The target is a DUF2796 domain-containing protein from Betaproteobacteria.

Target sequence: MKYLAVASLASLAACAWLAPPSAVAQGKPHQHGVVKVDVAVEGGQLTVALEAPLDSVVGFERAPRTDAERRTATEALARAREAATLFKPDAAAQCTVAGVEVQAPVLEAGAKDPKGGHAEMEAVYRFQCAQPQQLKNLQVGLFDAFKRIQRIEVQVAAAKGQSKTSLKRPASTVPLQR

Starting binder: DREERRRELLAFFERNAEVLRARGDPEAEEELRRFRAKFEATGSPNYFDLFRFFRKNPEYSGLPLGFLRAMQLLEA

Here is the predicted structure of the unmutated complex.
């Protein structure tokens, strides 16, 4: 009676923490027309952060060189400060704007052209909500405000967990809970 | 008490740095260290640094939620 021992090479897969490299891969090159939105819901606060390639906001990624470009930049930054136009939580949540911060260093007076040929606008919008349990959706007005934006990559952090949503023009609704 | 709330926020940074170190993610740990250093130098909340960190490190969503809770305490 002959027994053939087949040595089974069983390699256990690496831990789950190695499986989702897509978050690490977010180091992908800067993509024109694609903006990133991060949403955090904590207590009665809804906080929204925007990162947009400067090209998607003003149509160039350098310091303004003409008076027309400086006016375009001024108008785009003013539009970016209109928090309640750009982001509309459910009316039932009774949210009010508590703070707005916008920065685009390359658009500031005396700015130099960015090394590497890329620049961003960043913004943070804070809302205080009297009924945060009513936060079910966020309507996004970015496509109407900035015609060069074609896609919005959204991630949401809330007490119940995380989610991701990709919006293509003209879709405008971000779910905040399931 | 403002000093107590500041200590809670700094302890929060330290706990998250320990979690990142235990996972063997030195790049994320260094980004968190730079974020903390800016907060200590300015004494003010920096939502841009928070969301830059979250954007690069989406698996650590507990950081933005805990930070926002601590900021509510400082603003009271």
């Amino acid at each position: 009676m002959k027994y053939l021992a087949v040595a089974s090479l069983a390699s256990l897969a690496a831990c789950a923490w190695l499986a989702p490299p897509s978050a690490v891969a977010q180091g992908k090159p800067h993509q024109h027309g694609v903006v990133k939105v991060d949403v955090a819901v904590e207590g009665g606060q809804l906080t929204v952060a925007l990162e947009a390639p400067l090209d998607s906001v003003v149509g160039f990624e350098r310091a303004p060189r003409t008076d027309a470009e400086r006016r375009t930049a001024t108008e785009a930054l003013a539009r970016a400060r209109e928090a309640a136009t750009l982001f509309k939580p459910d009316a039932a949540a009774q949210c009010t704007v508590a703070g707005v911060e916008v920065q685009a260093p390359v658009l500031e007076a005396g700015a130099k052209d960015p090394k590497g040929g890329h620049a961003e606008m960043e913004a943070v919008y804070r809302f205080q909500c009297a009924q945060p349990q009513q936060l079910k959706n966020l309507q996004v007005g970015l496509f109407d405000a900035f015609k060069r934006i074609q896609r919005i990559e959204v991630q949401v952090a809330a007490a119940k967990g995380q989610s991701k949503t990709s919006l293509k023009r003209p879709a405008s609704t971000v779910p905040l809970q399931r | 008490d403002r000093e107590e709330r500041r200590r809670e926020l700094l302890a929060f940074f330290e706990r998250n740095a320990e979690v990142l170190r235990a996972r063997g993610d030195p790049e994320a740990e260094e980004e968190l260290r730079r974020f903390r250093a800016k907060f200590e130098a300015t004494g003010s909340p920096n939502y841009f640094d928070l969301f830059r960190f979250f954007r690069k490190n989406p698996e650590y969503s507990g950081l933005p939620l805990g930070f926002l809770r601590a900021m509510q305490l400082l603003e009271a």

Nothing here was tested at the bench: all structures and effects on binding are computed.

## Mutant 1: F54→W

F54→W, in the binder's third helix, is expected to give a much stronger binder. Phenylalanine rests against the target's D38, Q155 and A157, and tryptophan adds V39 and V156, probably because its larger ring covers more of these strands. The binder shifts, and its R52 gains a hydrogen bond to target Q103. This mutant becomes the baseline.

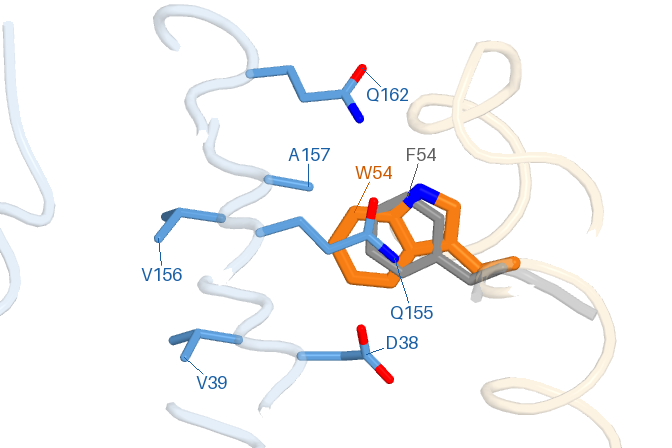
F54→W beside target D38, V39 and Q155 to A157, with the old side chain gray, the new one orange and target residues blue. Dashes in these pictures mark polar contacts in a single prediction; some don't hold up in repeat predictions, and the text doesn't count them.

## Mutant 2: F51→W, R69→A, Q72→R

With F51→W, R69→A and Q72→R, the design is expected to bind much more weakly, and it has no reliable docked position. In the baseline, F51 lies on target D38, A40, T47 and A49, R69 forms a salt bridge with target E42, and Q72 hydrogen-bonds to that glutamate's backbone. Crowding at position 51 or the missing charge pair could contribute.

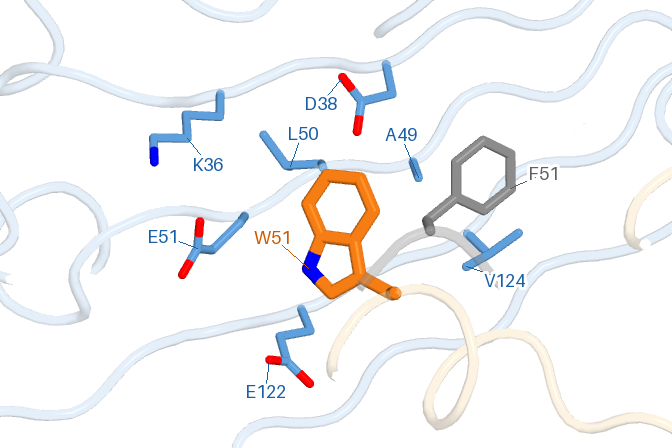
F51→W near target D38, A49, E51 and V124.

## Mutant 3: R5→A, S61→G, G62→Q

A stronger binder is expected from R5→A, S61→G and G62→Q. At the start of the fourth helix, glycine replaces serine's hydrogen bond to target Q162 with one made through its backbone. The new Q62 grazes target A158, G161 and Q162, while position 5 stays off the interface. The binder moves, and all three mutations are kept, though their separate effects are unknown.

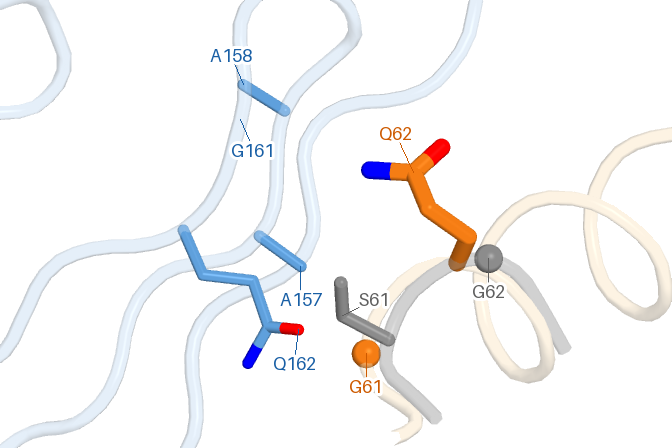
S61→G and G62→Q beside target A157, A158, G161 and Q162.

## Mutant 4: R55→H, P58→M, G61→Y, L65→F

R55→H, P58→M, G61→Y and L65→F make for a much weaker predicted binder, with no dependable placement. Binder R55 normally forms salt bridges with target D38, E51 and E122, which the shorter, mostly neutral histidine is unlikely to reproduce. The other mutations may disturb the backbone hydrogen bonds from P58 and G61 to target Q162, or L65's fit against target E42, A157 and A158.

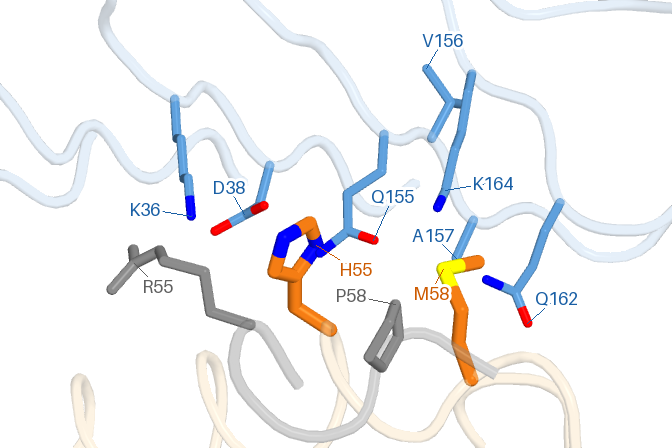
R55→H and P58→M overlaid on the baseline's pose, near target K36, D38 and Q162.

## Mutant 5: R6→A, E31→F, Y47→L

The mutant carrying R6→A, E31→F and Y47→L is expected to be a much weaker binder. Of these binder positions, only 47 touches the target, and leucine meets V124 and R126 just as tyrosine does. The binder shifts, however: its R52 loses target Q103 and its L65 loses E42, while its L68 gains A40. Either the lost aromatic ring or the changes outside the interface could be responsible.

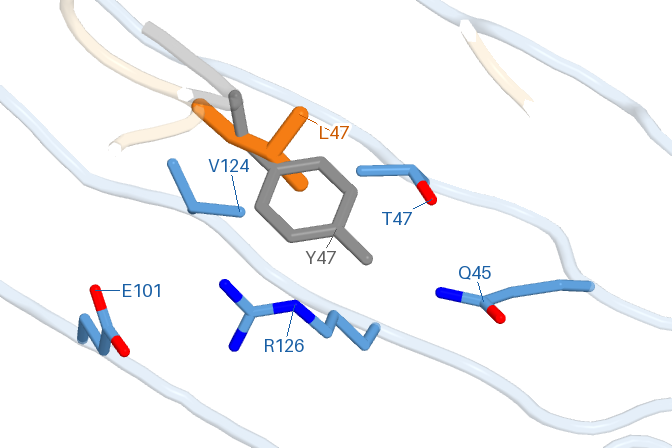
Y47→L beside target T47, V124 and R126.

## Mutant 6: F51→L, R52→T, P58→L, Q62→H

Combining F51→L, R52→T, P58→L and Q62→H is expected to weaken binding greatly, and no convincing complex emerges. Leucine offers less flat surface than F51, and threonine lacks the reach and charge that let R52 engage target Q103 and E122. Those losses seem likelier causes than altering Q62's marginal contact, though replacing the loop proline could also matter.

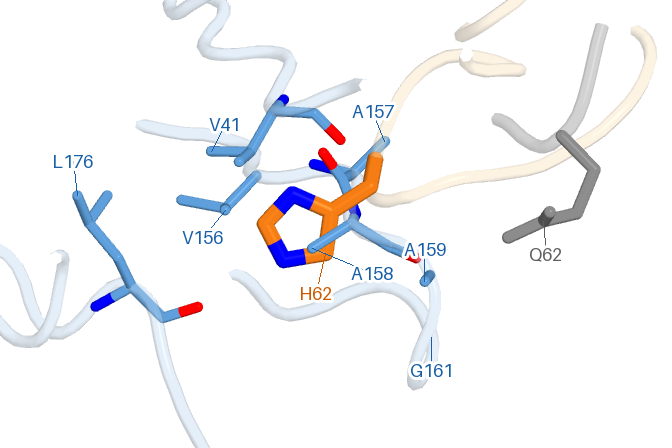
Q62→H overlaid on the baseline's pose, near target A157, A158 and G161.

## Mutant 7: R52→K, W54→N, E59→L

Predicted binding is much weaker with R52→K, W54→N and E59→L. Asparagine only brushes target Q155, giving up tryptophan's broad footprint, which is plausibly the main cost. Lysine forms salt bridges with target E51 and E122 but drops the hydrogen bond to Q103, and position 59 loses its faint contact with Q162. As the binder shifts, its R69 also loses the salt bridge to target E42.

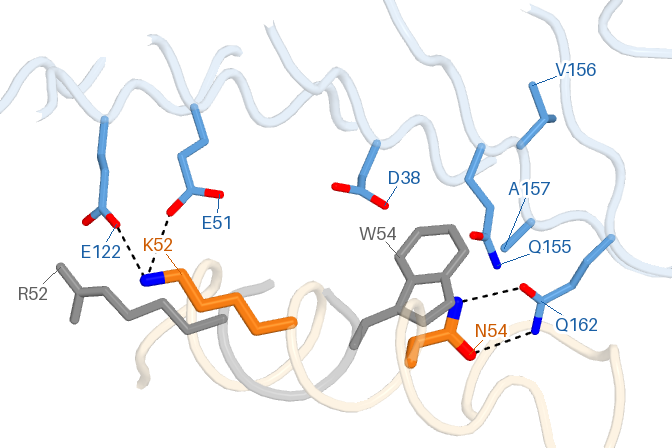
W54→N and R52→K among target D38, E51, E122, Q155 and A157.

## Mutant 8: R55→A

R55→A alone is expected to produce a much weaker binder, with no trustworthy pose. Alanine can neither rest on target K36 and E51 nor pair with the acidic D38, E51 and E122. Together with the earlier histidine mutant, this suggests that the acidic cluster needs a long, positively charged partner.

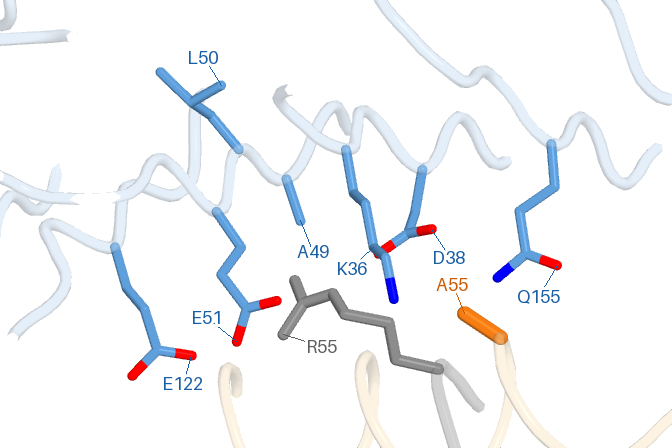
R55→A overlaid on the baseline's pose, near target K36, D38, E51 and E122.

## Mutant 9: F51→D, Q62→N, L68→I, Q72→L

A much weaker binder is expected when F51→D, Q62→N, L68→I and Q72→L come together. The binder docks differently. Its D51 pairs with target K36 but sits close to the like-charged E51, while its L72 takes over target D38, A40 and T47, previously covered by F51. Binder I68 lands on target Q155 and A157, and N62 skims Q26 and K164. Aspartate probably cannot hold the patch that suits phenylalanine.

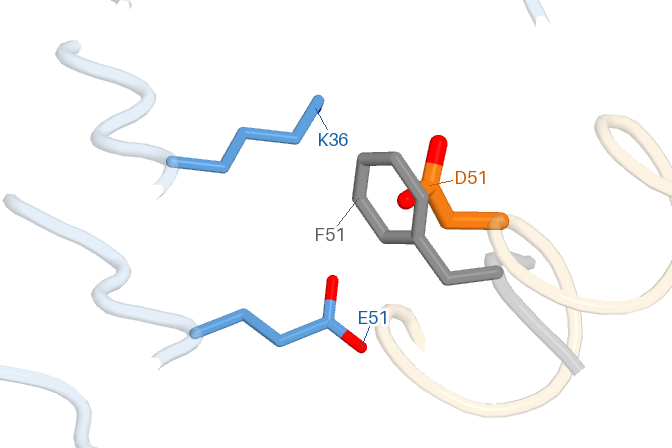
F51→D near target K36 and E51, with the old binder overlaid on the new pose.

## Mutant 10: P58→D, E59→R, Y60→E

Rewriting the binder's loop with P58→D, E59→R and Y60→E is expected to make binding much weaker. The backbone hydrogen bond from position 58 to target Q162 disappears, R59 makes no lasting contact, and E60 remains peripheral. Although R55 gains a hydrogen bond to the backbone of target V37, R52 loses target Q103 and W54 loses V39. The original loop may help align the neighboring helix.

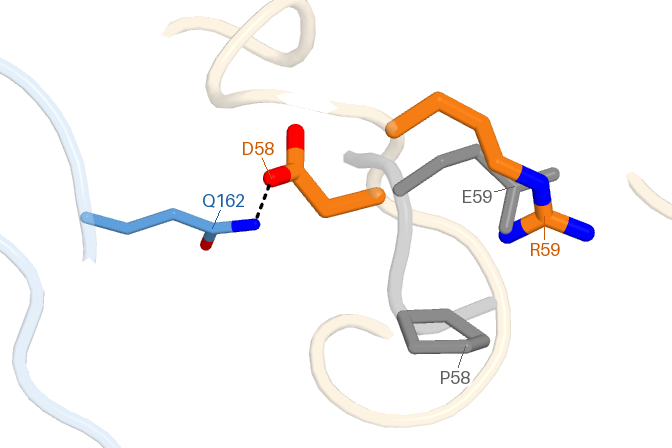
P58→D and E59→R near target Q162, with the old binder overlaid on the new pose.

## Mutant 11: L63→I

L63→I, in the binder's fourth helix, yields a design expected to bind more strongly. Neither side chain makes lasting contact with the target, so the interface contacts do not explain the gain. Isoleucine's different branching might adjust the binder's own packing. It joins the baseline.

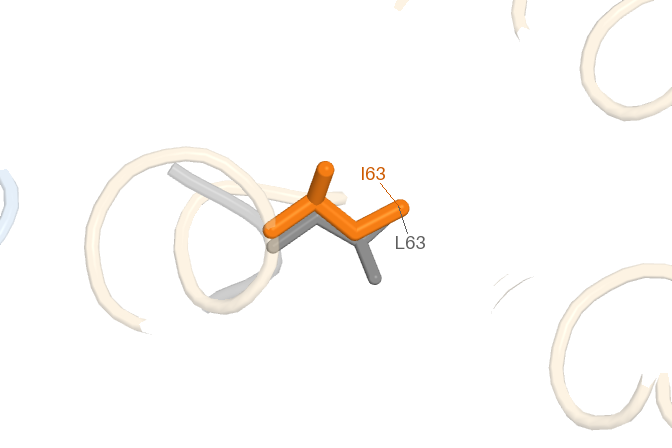
L63→I, with no target residue close enough to show.

## Mutant 12: F51→R, R52→Q, E59→A, L65→K

With F51→R, R52→Q, E59→A and L65→K, the prediction is a much weaker binder that finds no reliable placement. Charged side chains replace both F51 and L65, the latter of which sits on target A40, A157 and A158. These alanines offer nothing to compensate a buried charge. Glutamine also cannot keep R52's salt bridge to target E122, so several causes are plausible.

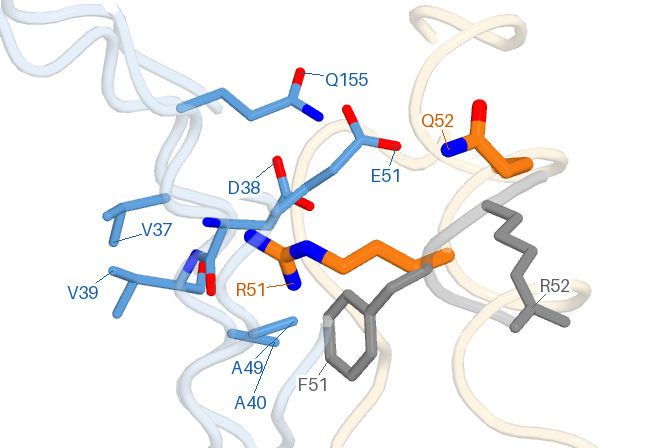
F51→R and R52→Q overlaid on the baseline's pose, near target D38, A40, A49 and E51.

## Mutant 13: R23→L

R23→L, in the binder's first helix, is expected to weaken binding sharply. Neither residue holds a steady target contact, yet the binder moves. Its N16 and Y60 pick up target W17, and its W54 trades V39 for Q162. Binder P58 loses its hydrogen bond to Q162, and L65 leaves A40. The effect appears indirect, and the contacts do not reveal its cause.

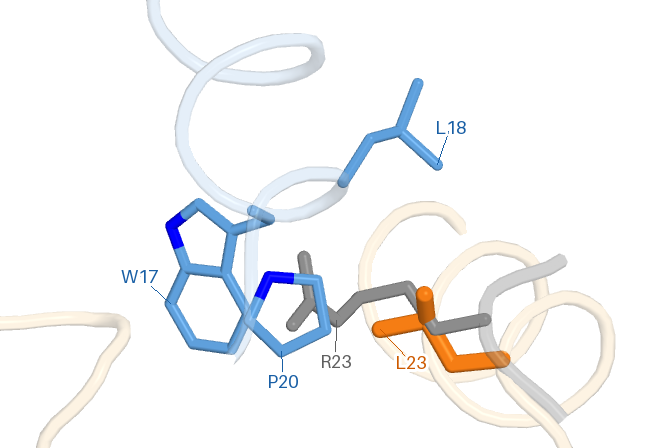
R23→L with target W17, L18 and P20, and the old binder overlaid on the new pose.

## Mutant 14: A11→R, V19→A, E59→Q, A70→R

Together, A11→R, V19→A, E59→Q and A70→R are expected to make a stronger binder. Only position 59 reaches the target, grazing Q162 both before and after. Elsewhere, binder R55 gains packing against target D38, while F51 loses A40. The added positive charge might suit this acidic site, but the contacts give no clear explanation. All four mutations are carried forward.

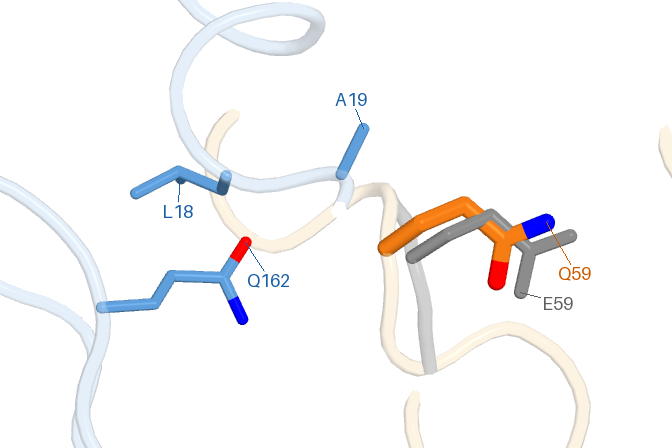
E59→Q near target L18, A19 and Q162, with the old binder overlaid on the new pose.

## Mutant 15: F51→L, L65→I, Q72→D

F51→L, L65→I and Q72→D give a much weaker predicted binder, without a credible docked structure. The ring of F51 now covers target D38, T47, A49 and V124, and leucine may not span that surface. Isoleucine also changes the shape presented to target A40, A157 and A158, and aspartate brings a negative charge near target E42.

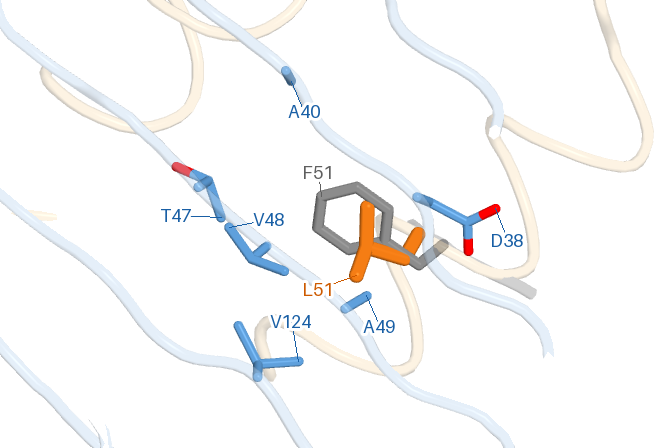
F51→L overlaid on the baseline's pose, near target D38, T47, A49 and V124.

## Mutant 16: L68→F

The expected result of L68→F is a much weaker binder. Leucine only skims target A40, E42, Q45 and T47, whereas phenylalanine presses against A40 and T47. That closer contact seems to displace the third helix, since binder F51 loses target V124, R52 loses Q103 and W54 loses V39. Filling space at one position can cost contacts elsewhere.

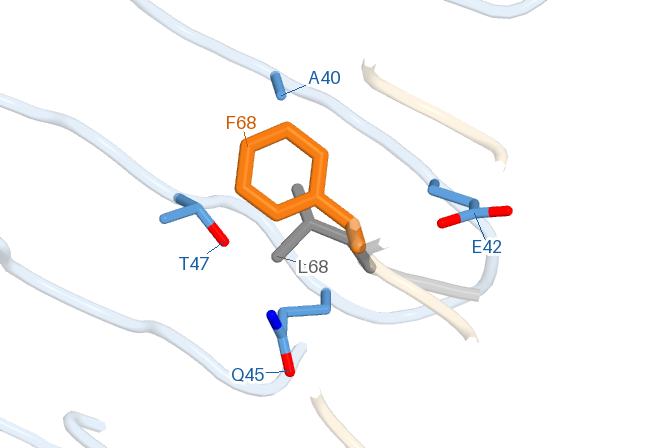
L68→F beside target A40, E42, Q45 and T47.

## Mutant 17: Q72→A

Q72→A is expected to leave the binder much weaker, and its position on the target becomes uncertain. Glutamine rests on target Q45 and, in earlier baselines, also hydrogen-bonds to the backbone of target E42. It may steady the end of the fourth helix, although its modest contact hardly accounts for so large an effect.

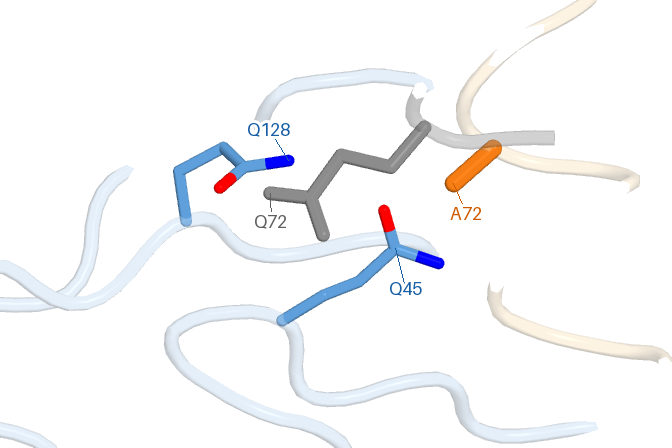
Q72→A near target Q45 and Q128.

## Mutant 18: F51→Y

With F51→Y, a much weaker binder is expected, again with no dependable pose. Tyrosine adds just a hydroxyl to the ring lying on target D38, T47, A49 and V124. That group may lack room or a hydrogen-bonding partner. Every replacement tried here fares poorly, consistent with a close fit for phenylalanine, but only this mutant isolates the position.

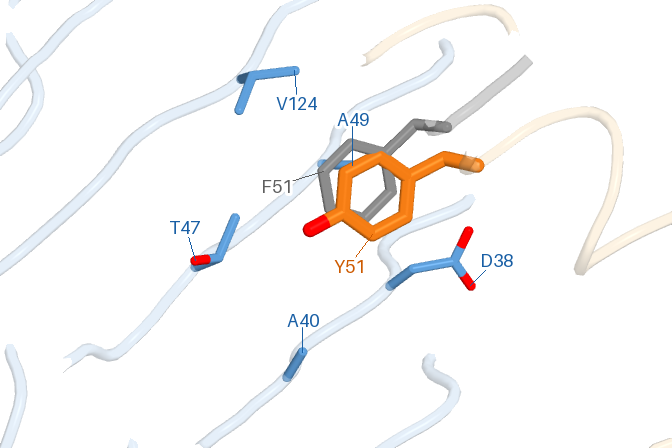
F51→Y among target D38, A40, T47, A49 and V124.

## What this target wants

The best design is mutant 14, carrying R5→A, A11→R, V19→A, F54→W, E59→Q, S61→G, G62→Q, L63→I and A70→R. It is expected to be a much stronger binder than the starting design, and its interface is modelled with confidence.

Final binder: DREEARRELLRFFERNAEALRARGDPEAEEELRRFRAKFEATGSPNYFDLFRFWRKNPQYGQIPLGFLRRMQLLEA

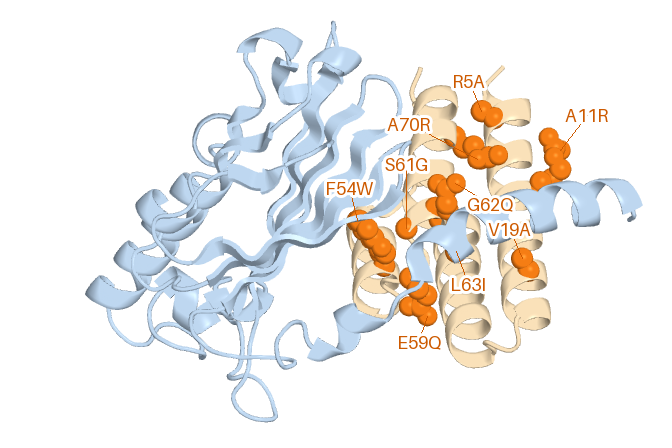
The final complex, with the target pale blue, the binder pale orange and side chains that differ from the start as orange spheres.

The predictions favor a helix that lays aromatic side chains across the target's strands. Tryptophan at binder position 54 covers target D38, V39 and Q155 to A157, and phenylalanine at 51 fits over D38, T47, A49 and V124. Binder Y47 and F48 extend this surface around target V124, though F48 is never varied. Long, positive side chains suit the acids alongside, with binder R55 pairing with target D38 and E122, and R52 reaching E122 and Q103.

Around this core, the favored design makes backbone hydrogen bonds from P58 and G61 to target Q162, sets L65 on the target's alanines and keeps Q72 against target Q45. Its R69 and E75 form salt bridges with target E42 and R126, respectively.

The predictions argue against a hydroxyl on binder F51, shortening R55 or Q72 to alanine, and an aromatic ring at position 68. They also favor keeping R23 and using isoleucine at 63, two binder positions that matter without any steady target contact.